# Nanobody design review: an oyster tenascin-R-like protein

A tyrosine on a helical stretch is the landmark of this site on a tenascin-R-like protein from oysters (Ostreidae). Its ring offers a flat surface for packing, and its hydroxyl can form hydrogen bonds. All structures and shifts in binding described here come from computation, not experiment.

Target sequence: MSCGGDNVLDPSVSQSVSQPVSQPVSLDNIRLLVMNGYTILRVELEDGSESAYAEYSSFSIADENDKYRIHVSGYAGTAGDSISITSRYNNNDAQFSTFDHDNDASSTTNNAATWRGAWWYRDGHTSNLNGEYGNNNHGQGINWYTFKGYTCSLSGARMMLRMP

Starting nanobody: QVQLVESGGGLVQPGGSLRLSCAASGFTFSISLANWYRQVPGQGLEWVTSIDSDDLIFYADSVKGRFTVSRDNPKSTVSLQMNSLKPEDTGVYYCMALLSEDKSKRHWGQGTQVTVSS

In silico complex, binder last:
Amino acid sequence: MSCGGDNVLDPSVSQSVSQPVSQPVSLDNIRLLVMNGYTILRVELEDGSESAYAEYSSFSIADENDKYRIHVSGYAGTAGDSISITSRYNNNDAQFSTFDHDNDASSTTNNAATWRGAWWYRDGHTSNLNGEYGNNNHGQGINWYTFKGYTCSLSGARMMLRMP
Amino acid sequence: QVQLVESGGGLVQPGGSLRLSCAASGFTFSISLANWYRQVPGQGLEWVTSIDSDDLIFYADSVKGRFTVSRDNPKSTVSLQMNSLKPEDTGVYYCMALLSEDKSKRHWGQGTQVTVSS
């Protein structure tokens, strides 16, 4: 395994409280923060000694009735925008999926199972921050496409919310 | 071994155009993702655009509609057509590439200066 730069396993501590998980309680907590004004999303990424960030000046998710659909805008940063692109891979405005709750836009593919994560999949992805740590297989790791592509599982990723 | 060389920078008036080129040299590589970054005076490094080997293209909001990225695989080059240039586009433009044979390493050029000034 060459990506990540070192052999130390366990940057799990680098994934923040805003990291999406499969349980509704965690997404409900994120929704509550957004409703209370925490609408700036910052993503911090690490791959060994390299780091990058993406920040979105406007972030929200819907409640469970719309499966926690994400909305981001106002990108700035050094990681590139791997959430909002003009293509079928666009994660922006997608509903949240887990392997057992398939809310993606694909009628034939369970994207959460395929990419070994839990995320706002539409049909494919350009980011996969809940992907499988240490998995450098195409698209199955912790990926931020514009930073390190699909075959480099990042050594750390954090999603953080703050007030404007 | 792997080198990226930017060219095409210069001085241009507001509203003008420039075309930057990034030539990759190295005997046995393919580019999986090519990128343009810029260092604006008084600010940090800023991502501008990315293009992958399947022509999936990403742009920063600040350049959408004005900049067009493209690649020419036979010549191992990536280009950036910059139209409707503004003073805030002034900076040193770097290309950066991810290669298929080294997943963890971002290869950087040395940069080319773009100055938009009347």
């Amino acid at each position: 395994m060459s990506c990540g730069g070192d052999n130390v396993l366990d940057p799990s501590v680098s994934q923040s409280v805003s990291q999406p998980v499969s349980q509704p309680v965690s997404l409900d907590n994120i929704r509550l923060l957004v409703m209370n004004g925490y609408t700036i999303l910052r993503v911090e990424l690490e791959d060994g000694s390299e780091s990058a960030y993406a920040e979105y000046s406007s972030f929200s998710i819907a409640d469970e009735n719309d499966k926690y659909r994400i909305h981001v805008s106002g990108y700035a940063g050094t990681a590139g925008d791997s959430i909002s692109i003009t293509s079928r891979y666009n994660n922006n405005d997608a509903q949240f999926s887990t392997f057992d709750h398939d809310n993606d836009a694909s009628s034939t593919t369970n994207n959460a199972a395929t990419w070994r994560g839990a995320w706002w999949y539409r049909d494919g992805h350009t980011s996969n921050l809940n992907g499988e740590y240490g998995n450098n297989n195409h698209g199955q790791g912790i990926n931020w496409y514009t930073f390190k592509g699909y075959t480099c599982s990042l050594s750390g990723a954090r999603m953080m919310l703050r007030m404007p | 071994q792997v080198q990226l060389v930017e060219s095409g920078g210069g001085l241009v008036q507001p509203g003008g155009s420039l075309r930057l080129s990034c030539a990759a040299s190295g005997f046995t590589f393919s580019i999986s993702l090519a990128n343009w970054y810029r260092q604006v005076p008084g600010q940090g490094l800023e991502w501008v655009t990315s293009i992958d080997s399947d022509d999936l293209i990403f742009y920063a909001d600040s350049v959408k509609g004005r900049f067009t990225v493209s690649r020419d695989n036979p010549k191992s080059t990536v280009s950036l057509q910059m139209n409707s240039l503004k003073p805030e586009d002034t900076g040193v433009y770097y290309c950066m590439a991810l290669l298929s044979e080294d997943k963890s390493k971002r290869h950087w050029g040395q940069g080319t200066q773009v100055t938009v000034s009347s």

Numbering is sequential along each chain and follows no antibody scheme. Initially, the binder's L33, D52 and F58 gather around that tyrosine, the target's Y145, while CDR3 meets the target's F147, K148 and T151. Each variant is built from and compared with the template, the best design so far.

1. L56->Y in CDR2 with K103->L in CDR3 greatly underperforms in silico. In the template, L56 rests against the target's I85 and Y89, and K103 against its T151. The variant cannot be placed reliably on the target. Either the bulkier ring or the loss of a polar side chain could be responsible.

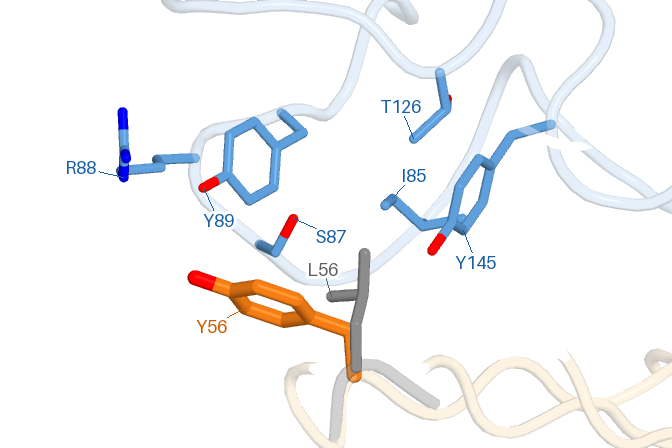
L56->Y overlaid on the earlier pose, with the old side chain gray, the new one orange, and target residues I85, S87, R88, Y89, T126 and Y145 blue. The close-ups each come from a single predicted structure, whose polar contacts are dashed; a bond that most other predictions lack is treated as absent in the text.

2. R106->D in CDR3 is computed to be strongly unfavorable. The arginine lies along the target's F147 and K148, whereas the aspartate variant has no dependable pose. A short side chain probably cannot cover that surface, and its negative charge may sit poorly near the target's E50.

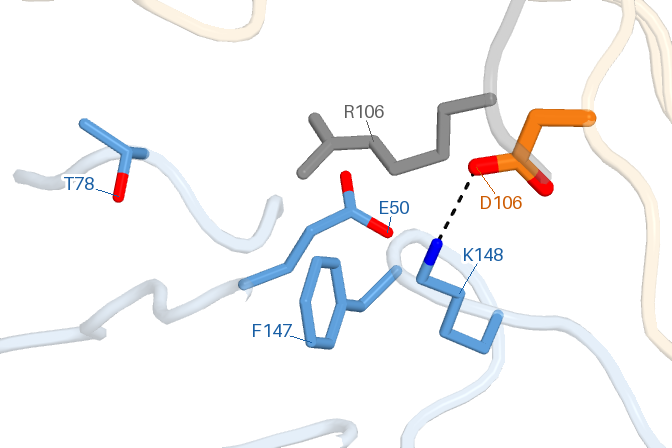
R106->D beside target residues E50, T78, F147 and K148.

3. With D52->E in CDR2 and K105->R in CDR3, the modelled interface deteriorates sharply. D52 touches and hydrogen-bonds to the target's Y145, while K105 has no lasting partner. No trustworthy complex emerges after the changes. Glutamate's extra carbon may misplace the carboxylate, though the two changes are not tested separately.

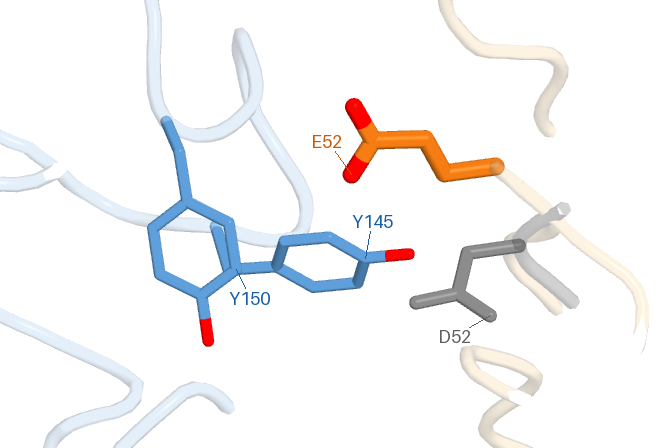
D52->E with the target's Y145 and Y150.

4. F58->W in CDR2 underperforms by a wide margin in silico. The phenylalanine nestles among the target's I85, T126, Y145 and T146, and with tryptophan the binder's placement becomes uncertain. Both side chains are aromatic, so the likely problem is fitting a larger ring system between those neighbors.

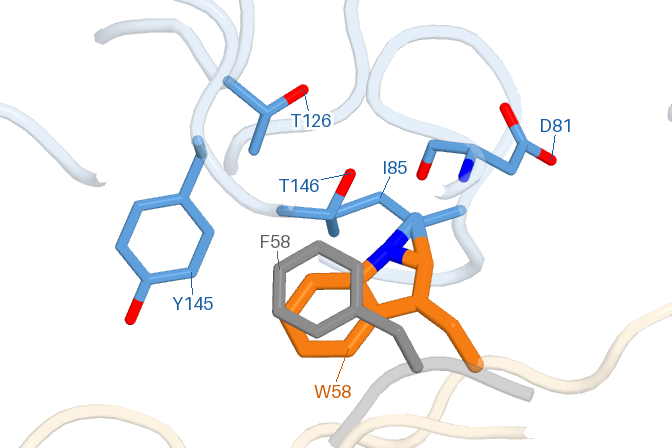
F58->W among target residues D81, I85, T126, Y145 and T146.

5. S32->R in CDR1 improves the modelled interface. Serine only grazes the target's Y145, and arginine brushes both Y145 and T151. Its longer reach may help at the rim of the site, but such light contacts explain little. R32 joins the template.

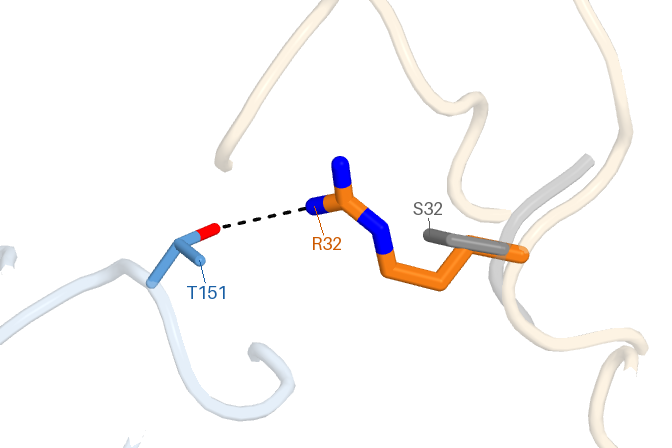
S32->R near the target's T151.

6. R32->K together with K105->M is computed to be highly unfavorable. Position 32 loses its light contacts with the target's Y145 and T151, and position 105, which now skims the target's K148, also disengages. The binder's N35 gains a hydrogen bond to the backbone of the target's T146, apparently without compensating. The lost contacts seem too faint to explain so large a drop, and the template keeps R32 and K105.

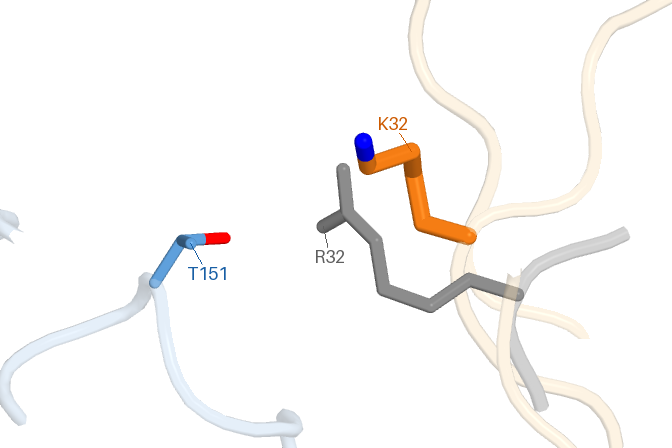
R32->K near the target's T151.

7. Y59->Q in CDR2 outperforms the template in silico. Neither residue keeps up any contact with the target, so the interface offers no direct explanation. An indirect effect on the binder's neighboring F58 is possible. Q59 is carried forward alongside R32.

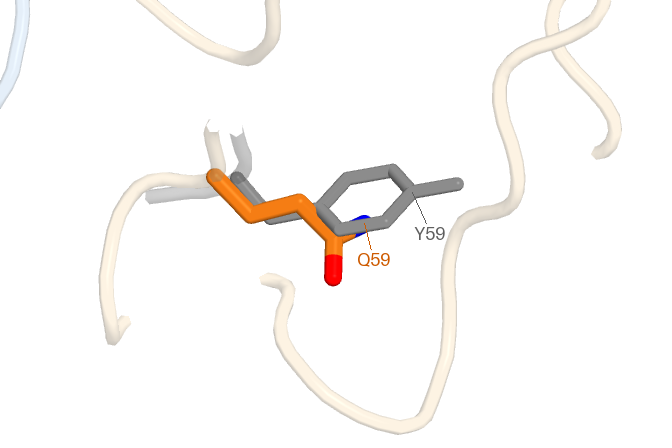
Y59->Q, with no target residue close enough to draw.

8. A34->S in CDR1 leaves the modelled interface essentially unchanged. The position has no consistent target partner before or after, so the added hydroxyl presumably has little to contribute. The template retains alanine.

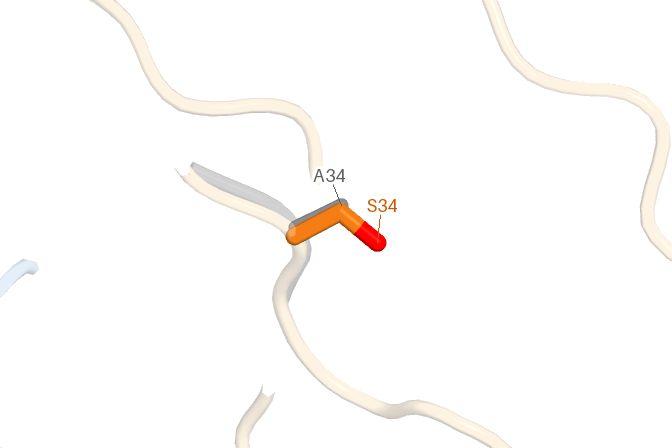
A34->S, with no target residue within drawing range.

9. S104->Y in CDR3 is computed to be unfavorable. The serine's backbone hydrogen-bonds to the target's K148, whereas the tyrosine lacks that bond and leans on the target's T151. Accommodating the ring may shift the loop, which would explain how a side-chain change can cost a backbone interaction.

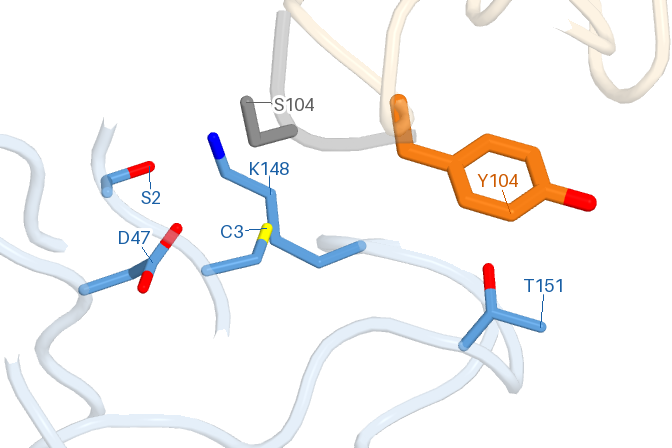
S104->Y with target residues S2, C3, D47, K148 and T151.

10. The modelled interface deteriorates with L56->F. Leucine touches the target's Y89, and phenylalanine reaches S87 as well. Elsewhere, the binder's S104 picks up the target's S2, and a close approach between two negative charges, binder D61 and target D81, disappears. However, the binder's F58 loses contact with the target's T126. The larger residue may unsettle F58 enough to outweigh those gains, and L56 stays.

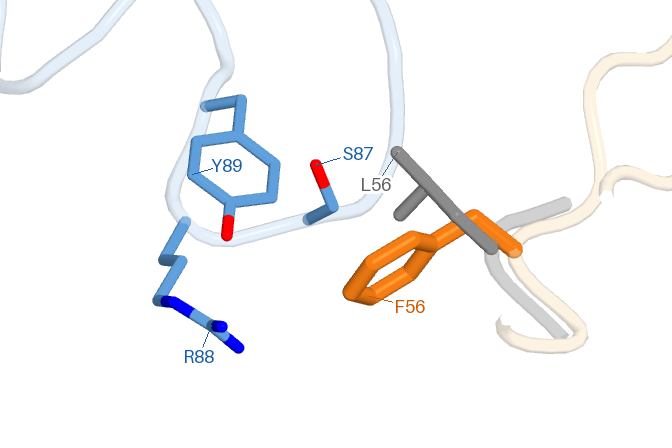
L56->F beside the target's S87, R88 and Y89.

11. R106->N underperforms severely in silico. In this template, the arginine forms a salt bridge with the target's E50 and lies against its F147 and K148, despite sharing the lysine's positive charge. Asparagine hydrogen-bonds to E50 and K148 instead. These neutral bonds appear to be a poor substitute for a charge pair and a long packing surface.

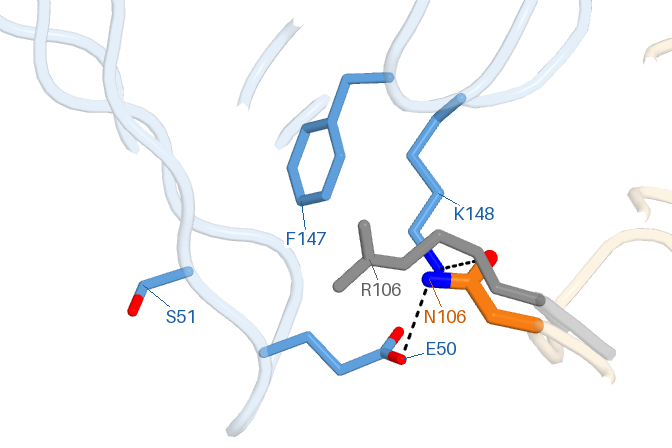
R106->N with target residues E50, S51, F147 and K148.

12. N35->S in CDR1 combined with K103->S is computed to be favorable. K103 only skims the target's K148, T151 and C152, but S103 hydrogen-bonds to the K148 backbone and to T151. Position 35 gives up a faint contact with the target's T146, and binder D61 no longer crowds target D81. The new bonds are a plausible source of the gain, although neither change is isolated. Both enter the template.

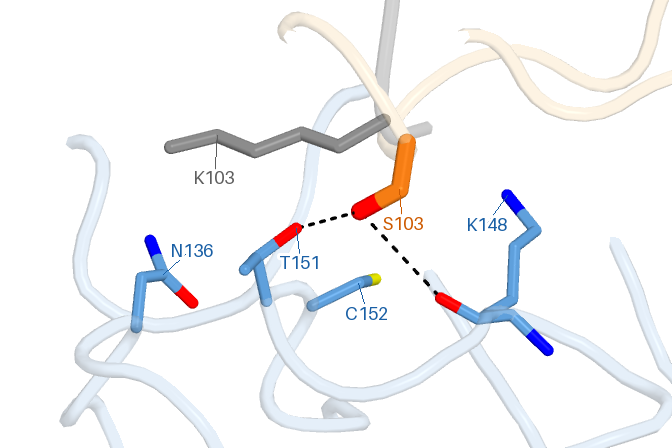
K103->S among the target's N136, K148, T151 and C152.

13. D52->M plus F58->L makes the modelled interface deteriorate badly. Both original residues engage the target's Y145, and F58 also meets its I85, T126 and T146. The variant finds no reliable pose. Methionine lacks the carboxylate and leucine the flat ring, so either or both may weaken the predicted hold on this patch.

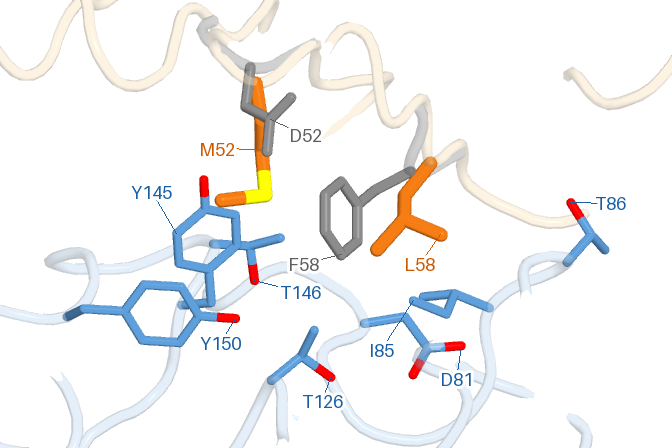
F58->L and D52->M overlaid on the earlier pose, with target residues including I85, T126, Y145 and T146.

14. R32->M with D52->L is computed to be very unfavorable. R32 lightly touches the target's H138 and Y145, and D52 supplies the hydrogen bond to Y145. With both made hydrophobic, no convincing complex is predicted. Every replacement of D52 so far has fared poorly, suggesting that a short hydrogen-bond acceptor matters, but each came with a second change.

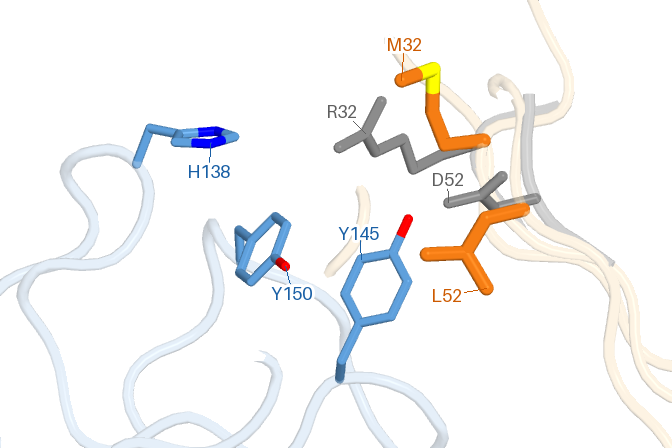
R32->M and D52->L overlaid on the earlier pose, near the target's H138, Y145 and Y150.

15. L56->F, now made on the template carrying S35 and S103, again underperforms in silico. Either side chain contacts the target's Y89, but in the variant, binder L33 parts from target Y145 and binder F58 from target T126. The repeated loss at T126 supports the idea that a ring at position 56 disturbs nearby packing, which would also fit the tyrosine in variant 1.

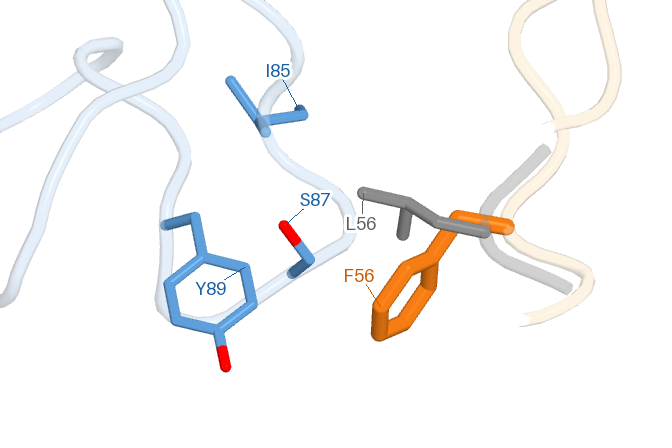
L56->F beside the target's I85, S87 and Y89.

16. Under S103->A and R106->G, the modelled interface deteriorates steeply. Alanine lacks serine's hydroxyl, and the hydrogen bonds to the target's K148 and T151 give way to glancing contacts. Glycine retains neither the salt bridge to the target's E50 nor the packing against its F147 and K148. Earlier variants suggest that losing R106 could suffice, so the cost of S103->A remains unknown.

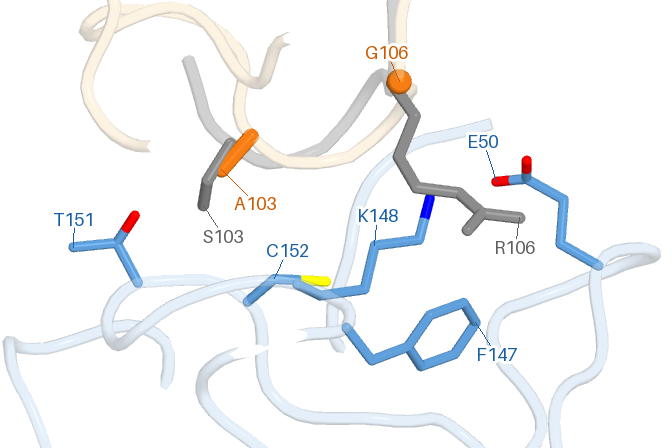
S103->A and R106->G with target residues E50, F147, K148, T151 and C152.

The best design overall is variant 12, which carries S32->R, N35->S, Y59->Q and K103->S. It far outperforms the starting nanobody in silico, and its interface is predicted with confidence.

Final sequence: QVQLVESGGGLVQPGGSLRLSCAASGFTFSIRLASWYRQVPGQGLEWVTSIDSDDLIFQADSVKGRFTVSRDNPKSTVSLQMNSLKPEDTGVYYCMALLSEDSSKRHWGQGTQVTVSS

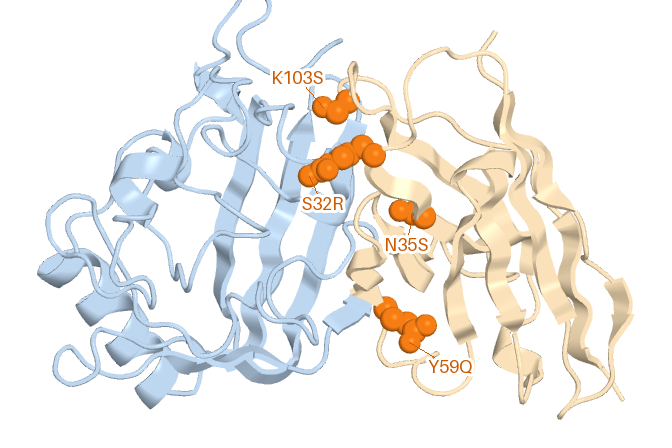
The final complex, with the target pale blue, the binder pale orange, and side chains that differ from the start as orange spheres.

For this target, the predictions favor a close fit around its Y145 and T146. The binder provides this with leucine at 33, a short acidic residue at 52 and a phenyl ring at 58, with leucine at 56 against the target's nearby Y89. The binder's framework residues Y37 and W47 cover the target's stretch from Y75 to D81, and its L98 meets the target's K148. Like L33, these three are untested.

In CDR3, the models prefer the long, positive arginine at 106, which pairs with the target's E50 and covers its F147 and K148. They also favor small serines at 103 and 104, where the loop hydrogen-bonds to the target's K148 and T151. Away from the core, binder R32 and Q59 help for unclear reasons, while the separate value of S35 is unknown. The predictions argue against shortening R106, enlarging F58 or placing aromatic rings at 56 or 104, and, on the evidence of paired changes only, against replacing D52.